Nanobody variants against ribosomal protein eL30

The surface covered by this nanobody centered on a hydrophobic strand, flanked by loops and parts of nearby helices. It belonged to eL30, a protein of the large ribosomal subunit from Thermoproteaceae.

Target sequence: MSVSVDISRELQVAVTTGRVLVGYKSTKRSILAGQSKMVIIAANAPIAVKNDLEYYAKLAGVPIFIFPGSSLELGAAVRKPFKISAMSIIEPGQSEILKLVGHA

Starting nanobody: EVQLVESGGGLVQPGGSLTLSCAASGFYFILYEMAWYRQAPGKKRELVAGIFGLGVTFYMDSVKGRFTISRDNAKNSVYLQMNSLRAEDTAVYYCARLIPFTVPGRPREVSWGQGTLVTVSS

At the start, the binder's CDR3 loop lay along target strand residues I64 to I66, CDR2 covered the area around target A43 and P68, and CDR1 met the target's N-terminal end. Numbering is sequential along each chain. All structures and binding changes here were computed, with nothing measured in a lab.

The first mutant changed T to I at position 102 in CDR3, where threonine made a backbone hydrogen bond with target I64. Predicted affinity increased sharply, and the edit was kept. Isoleucine preserved the bond and added packing against target E54, suggesting that its larger nonpolar side chain filled the space better.

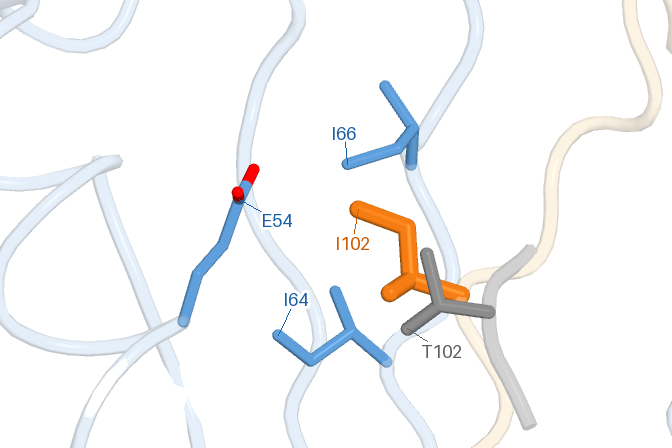
T to I at position 102, with the old side chain in gray, the new one in orange, and target E54, I64 and I66 in blue. These views use one predicted model apiece and draw its polar contacts as dashes; the discussion ignores those that don't recur across predictions.

In CDR2, L to N at position 54 replaced a leucine that touched target P68, G69 and E73 and shared a backbone hydrogen bond with P68. It ranked far worse than the best design so far. The binder could not be placed reliably, perhaps because a polar amide replaced leucine's packing poorly.

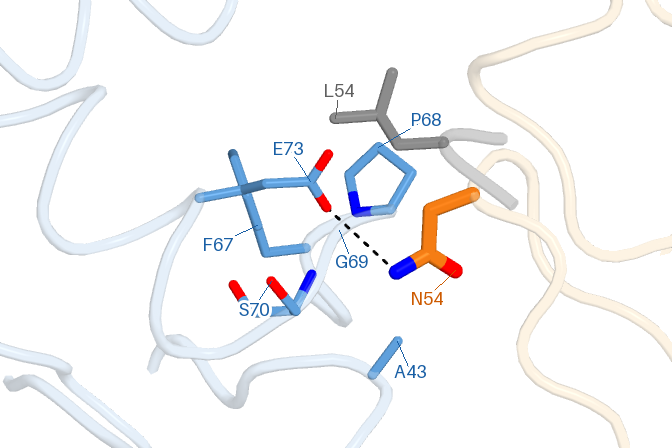
L to N at position 54, near target P68, G69 and E73.

G to Y at position 53 altered the neighboring glycine, whose backbone also bonded to target P68. This mutant came out far behind in the prediction. Its pose was uncertain, and the ring may have been too bulky for the loop.

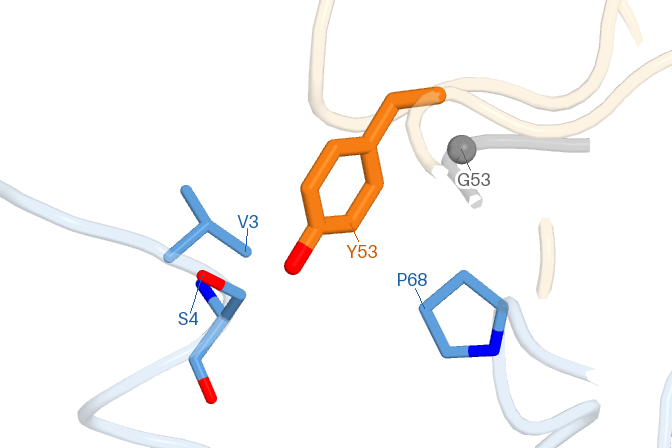
G to Y at position 53, near target V3, S4 and P68.

I to S at position 99 changed a CDR3 residue resting against target A104. The edit was predicted to be beneficial and was carried forward. Serine made no steady target contact, but binder Y28 now reached target S4 and binder I102 reached target I66. A smaller residue may have let the loops settle more closely.

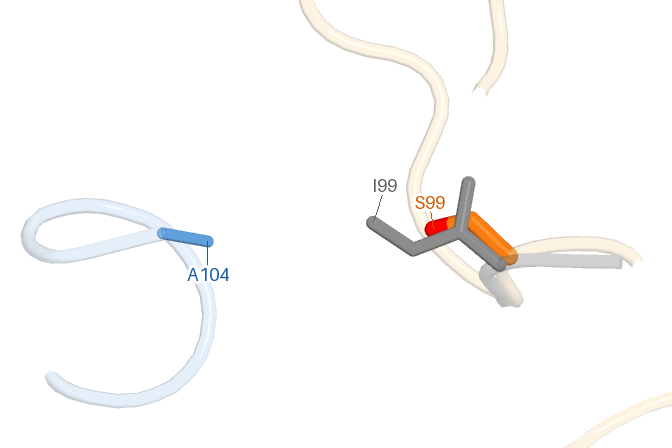
I to S at position 99, near target A104.

F to I at position 101 removed a ring that lay against target F65, L100 and V101. Predicted affinity hardly moved, and phenylalanine stayed. Isoleucine met the same partners, so an aliphatic group seemed sufficient, although binder Y28, G53 and I102 lost their respective contacts with target S4, P68 and E54.

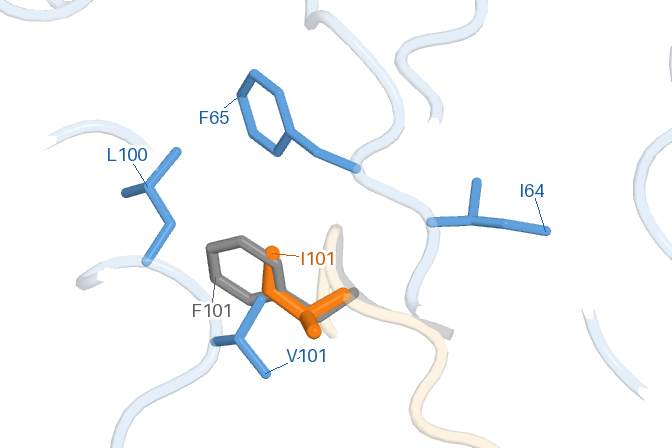
F to I at position 101, near target F65, L100 and V101.

G to A at position 53 added just a methyl group to the glycine bonded to target P68. The mutant ranked far worse, with no dependable pose. Either space was very tight, or the loop needed a backbone shape that glycine adopts most easily.

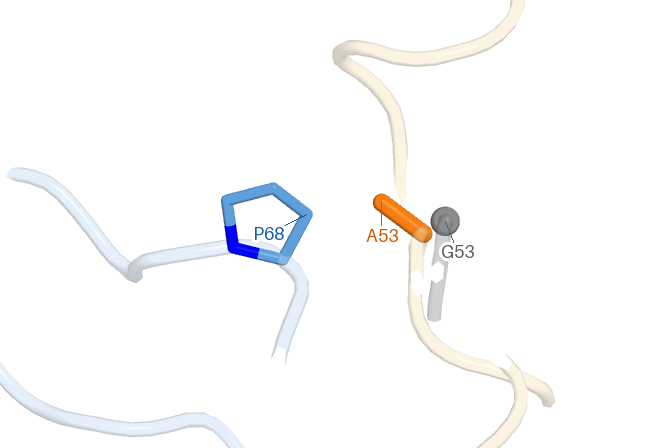
G to A at position 53, laid onto the earlier design's pose beside target P68.

F to W at position 52 enlarged the CDR2 ring that sat against target A43, I66 and P68. Predicted affinity decreased. Tryptophan kept those partners and binder V56 gained target G69, so the contacts alone did not explain the drop. The wider ring may have fitted less comfortably.

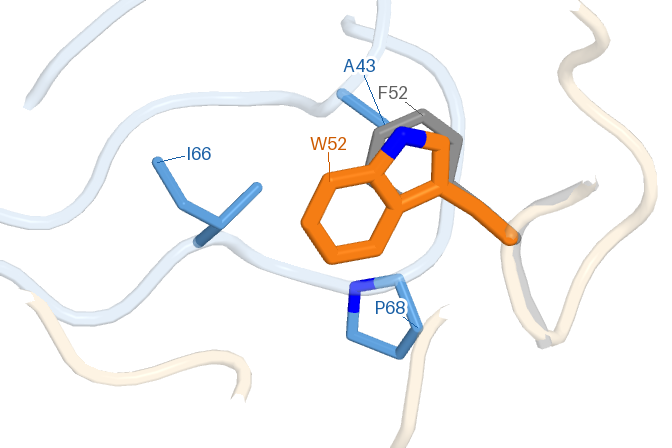
F to W at position 52, near target A43, I66 and P68.

L to N at position 54 was tried again, now alongside S99, where leucine touched target F67, P68, G69 and E73 and retained its backbone bond. Once more the edit was predicted to be strongly deleterious. No reliable pose emerged, consistent with a need for nonpolar packing here.

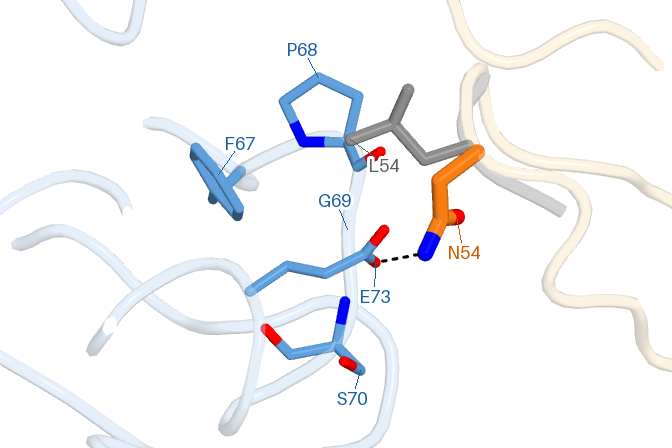
L to N at position 54, near target F67, P68, G69 and E73.

In CDR3, P to L at position 100 replaced a proline that lay against target F65 and made a backbone hydrogen bond with target I66. Predicted affinity fell steeply, and the binder's placement became uncertain. Proline restricts the backbone and may have held the loop in shape for pairing with the strand.

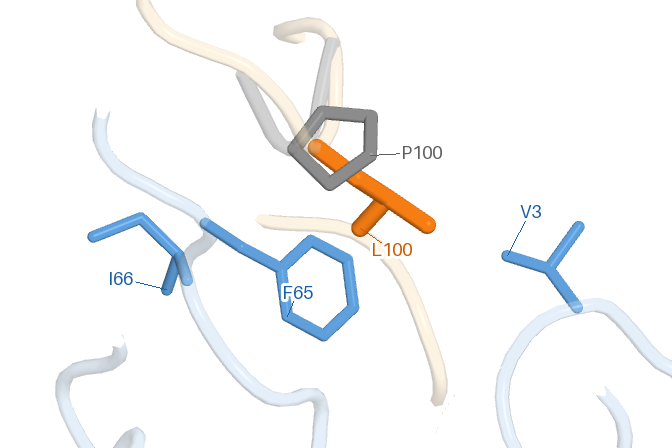
P to L at position 100, near target V3, F65 and I66.

G to F at position 53 put a nonpolar ring on the glycine that bonded to target P68. It ranked far worse. Phenylalanine touched target S4 and the backbone bond disappeared, while binder Y28 lost target S4 and binder I30 gained target V3. The new packing apparently could not make up for disturbing the loop.

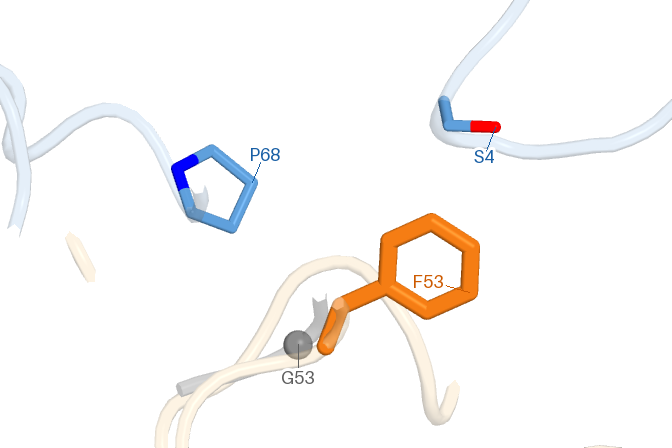
G to F at position 53, near target S4 and P68.

F to M at position 52 substituted a flexible chain for the ring contacting target A43, I66 and P68. The prediction put this mutant far behind. Methionine missed I66, binder G53 lost its bond to target P68, and binder Y28 lost target S4. The rigid ring probably spanned this patch better.

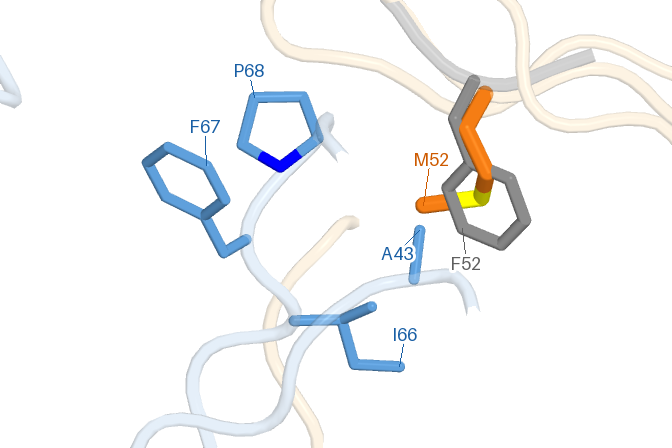
F to M at position 52, near target A43, I66 and P68.

R to V at position 106 changed a CDR3 residue with no lasting target contact. The edit was predicted to be neutral and was not kept. Valine made no steady contact either, which may explain the indifference. Elsewhere, binder I30 picked up target V3 and binder Y28 left target S4.

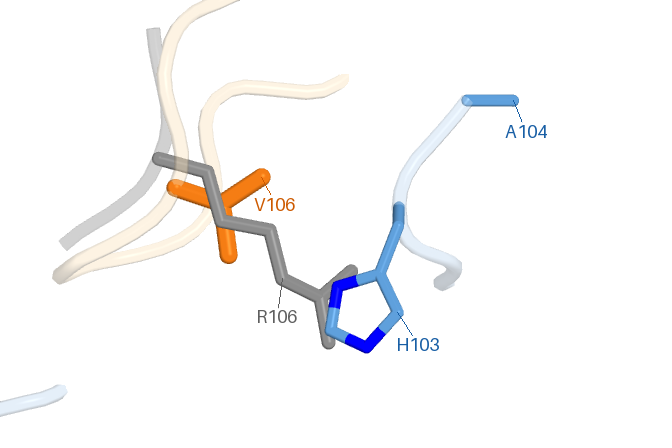
R to V at position 106, with target H103 and A104.

In CDR1, L to S at position 31 replaced a leucine nestled against target I7 and F65. Predicted affinity decreased greatly. The binder took a different pose, with serine touching target K58 and hydrogen bonding to its backbone. Leucine's hydrophobic contacts had probably helped anchor the original orientation.

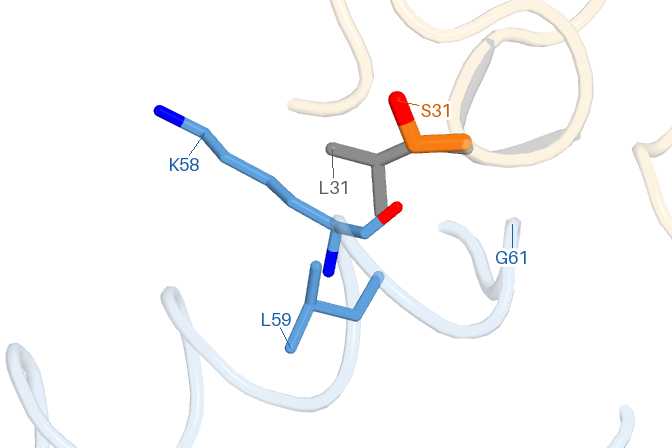
L to S at position 31, with the old binder laid onto the new pose near target K58, L59 and G61.

F to H at position 58 altered a CDR2 residue that had no steady contact with the target. This mutant came out ahead in the prediction and became the best design so far. The more polar histidine also lacked a steady partner, so the contacts left the gain unexplained.

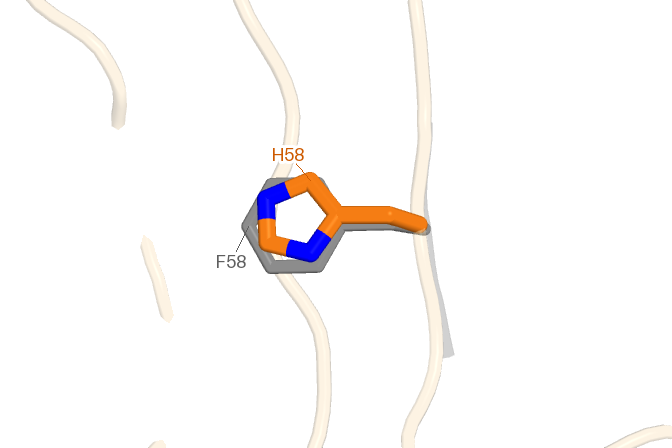
F to H at position 58, with no target residue close enough to draw.

P to F at position 100 exchanged the proline on target F65 and I66 for an aromatic residue. It ranked far worse. Phenylalanine kept both the packing and the backbone bond, but binder L31 lost touch with target F65. Extra bulk or lost rigidity may have unsettled the surrounding fit.

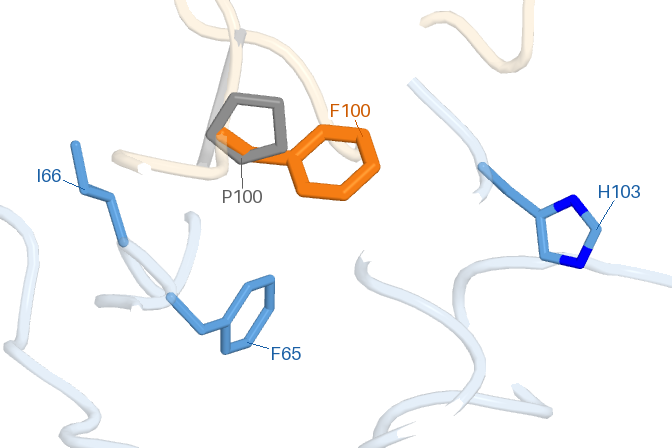
P to F at position 100, near target F65, I66 and H103.

Y to L at position 28 removed a CDR1 tyrosine that by then hydrogen bonded to the backbone of target V5. The mutant ranked about the same, and tyrosine was retained. Leucine had no steady contact, and binder P104 lost target K58, suggesting that neither interaction contributed much.

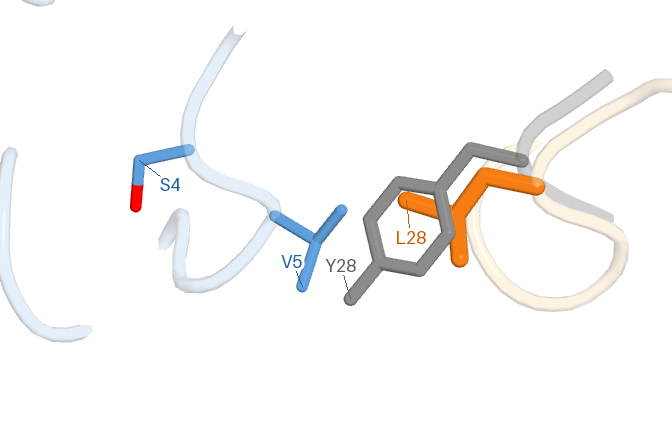
Y to L at position 28, near target S4 and V5.

P was then placed at the site touching target A43, I66 and P68, in the edit F to P at position 52. Predicted affinity dropped sharply. Proline did not reach I66, and binder V56 lost target A43 and N44. The shorter residue likely underfilled the site and may also have distorted CDR2.

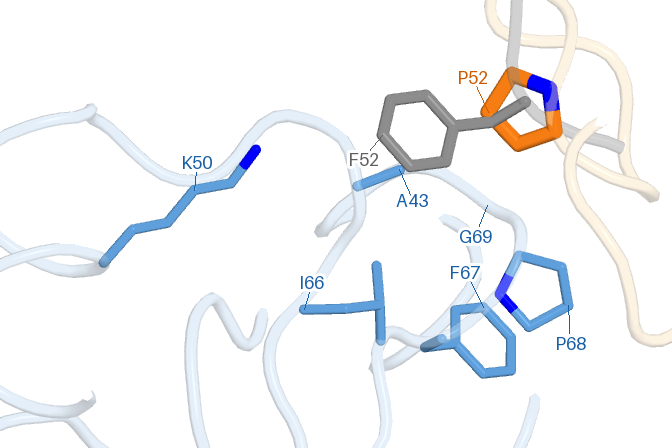
F to P at position 52, near target A43, I66 and P68.

P to W at position 100 put the largest side chain where proline met target F65 and bonded to target I66. The edit was predicted to be highly deleterious. The pose was unresolved, again pointing to a need for proline's compact, constrained shape.

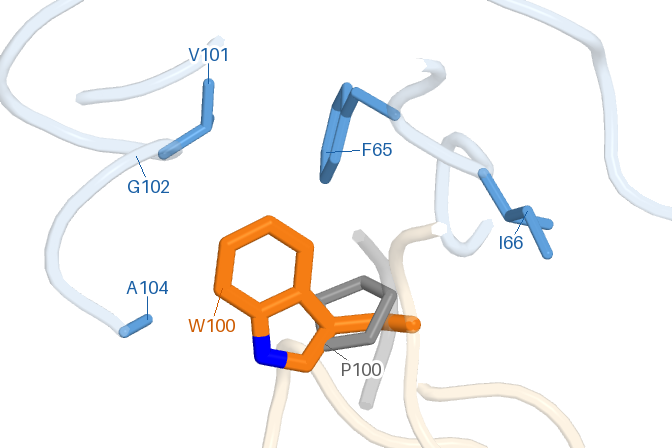
P to W at position 100, near target F65, I66 and V101.

F to G at position 52 removed the side chain lying against target A43, I66 and P68. This mutant fell far behind in the prediction. Glycine only grazed P68, and although binder V56 gained target G69, the hydrophobic patch was probably left poorly covered.

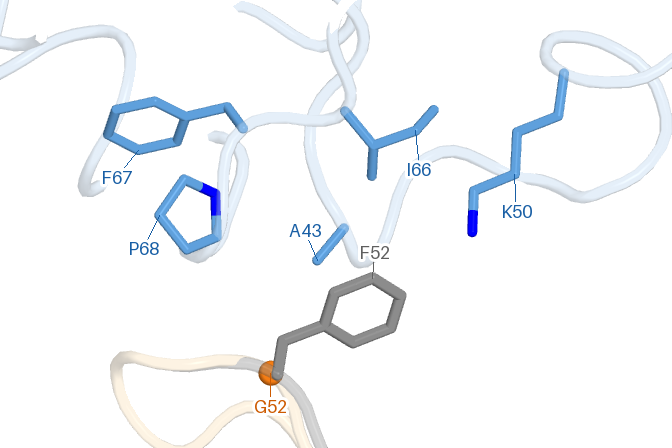
F to G at position 52, near target A43, I66 and P68.

The best design overall combined T to I at position 102, I to S at position 99 and F to H at position 58. It ranked far better than the start, and its interface was predicted with confidence.

Final nanobody: EVQLVESGGGLVQPGGSLTLSCAASGFYFILYEMAWYRQAPGKKRELVAGIFGLGVTHYMDSVKGRFTISRDNAKNSVYLQMNSLRAEDTAVYYCARLSPFIVPGRPREVSWGQGTLVTVSS

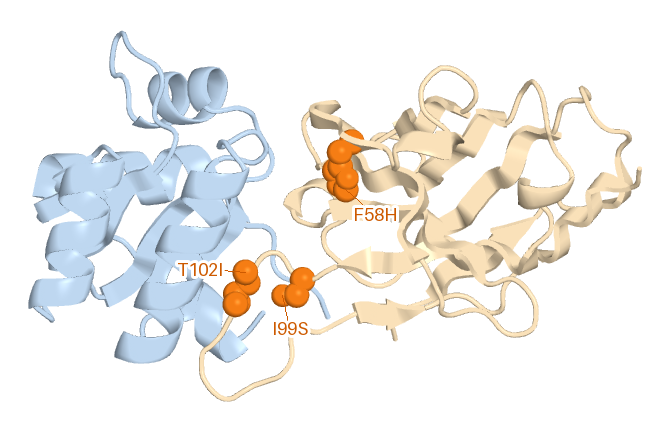
The final complex, with the target in pale blue, the binder in pale orange and the side chains that differ from the start as orange spheres.

Overall, the predictions favored a binder that paired its backbone with target I64, I66 and P68 and surrounded those bonds with well-fitted nonpolar side chains. In CDR3, that meant proline at position 100, a hydrophobic residue such as phenylalanine or isoleucine at 101, and isoleucine over threonine at 102. In CDR2, it meant phenylalanine at 52, glycine at 53 and leucine at 54, while in CDR1 leucine at 31 covered target I7 and F65. Serine at 99 and histidine at 58 were preferred without steady contacts of their own, and positions 28 and 106 tolerated the edits tried. The predictions argued against adding a side chain at binder position 53, replacing the proline at 100 with a bulky residue, shrinking or enlarging the ring at 52, and making the leucines at 31 or 54 polar.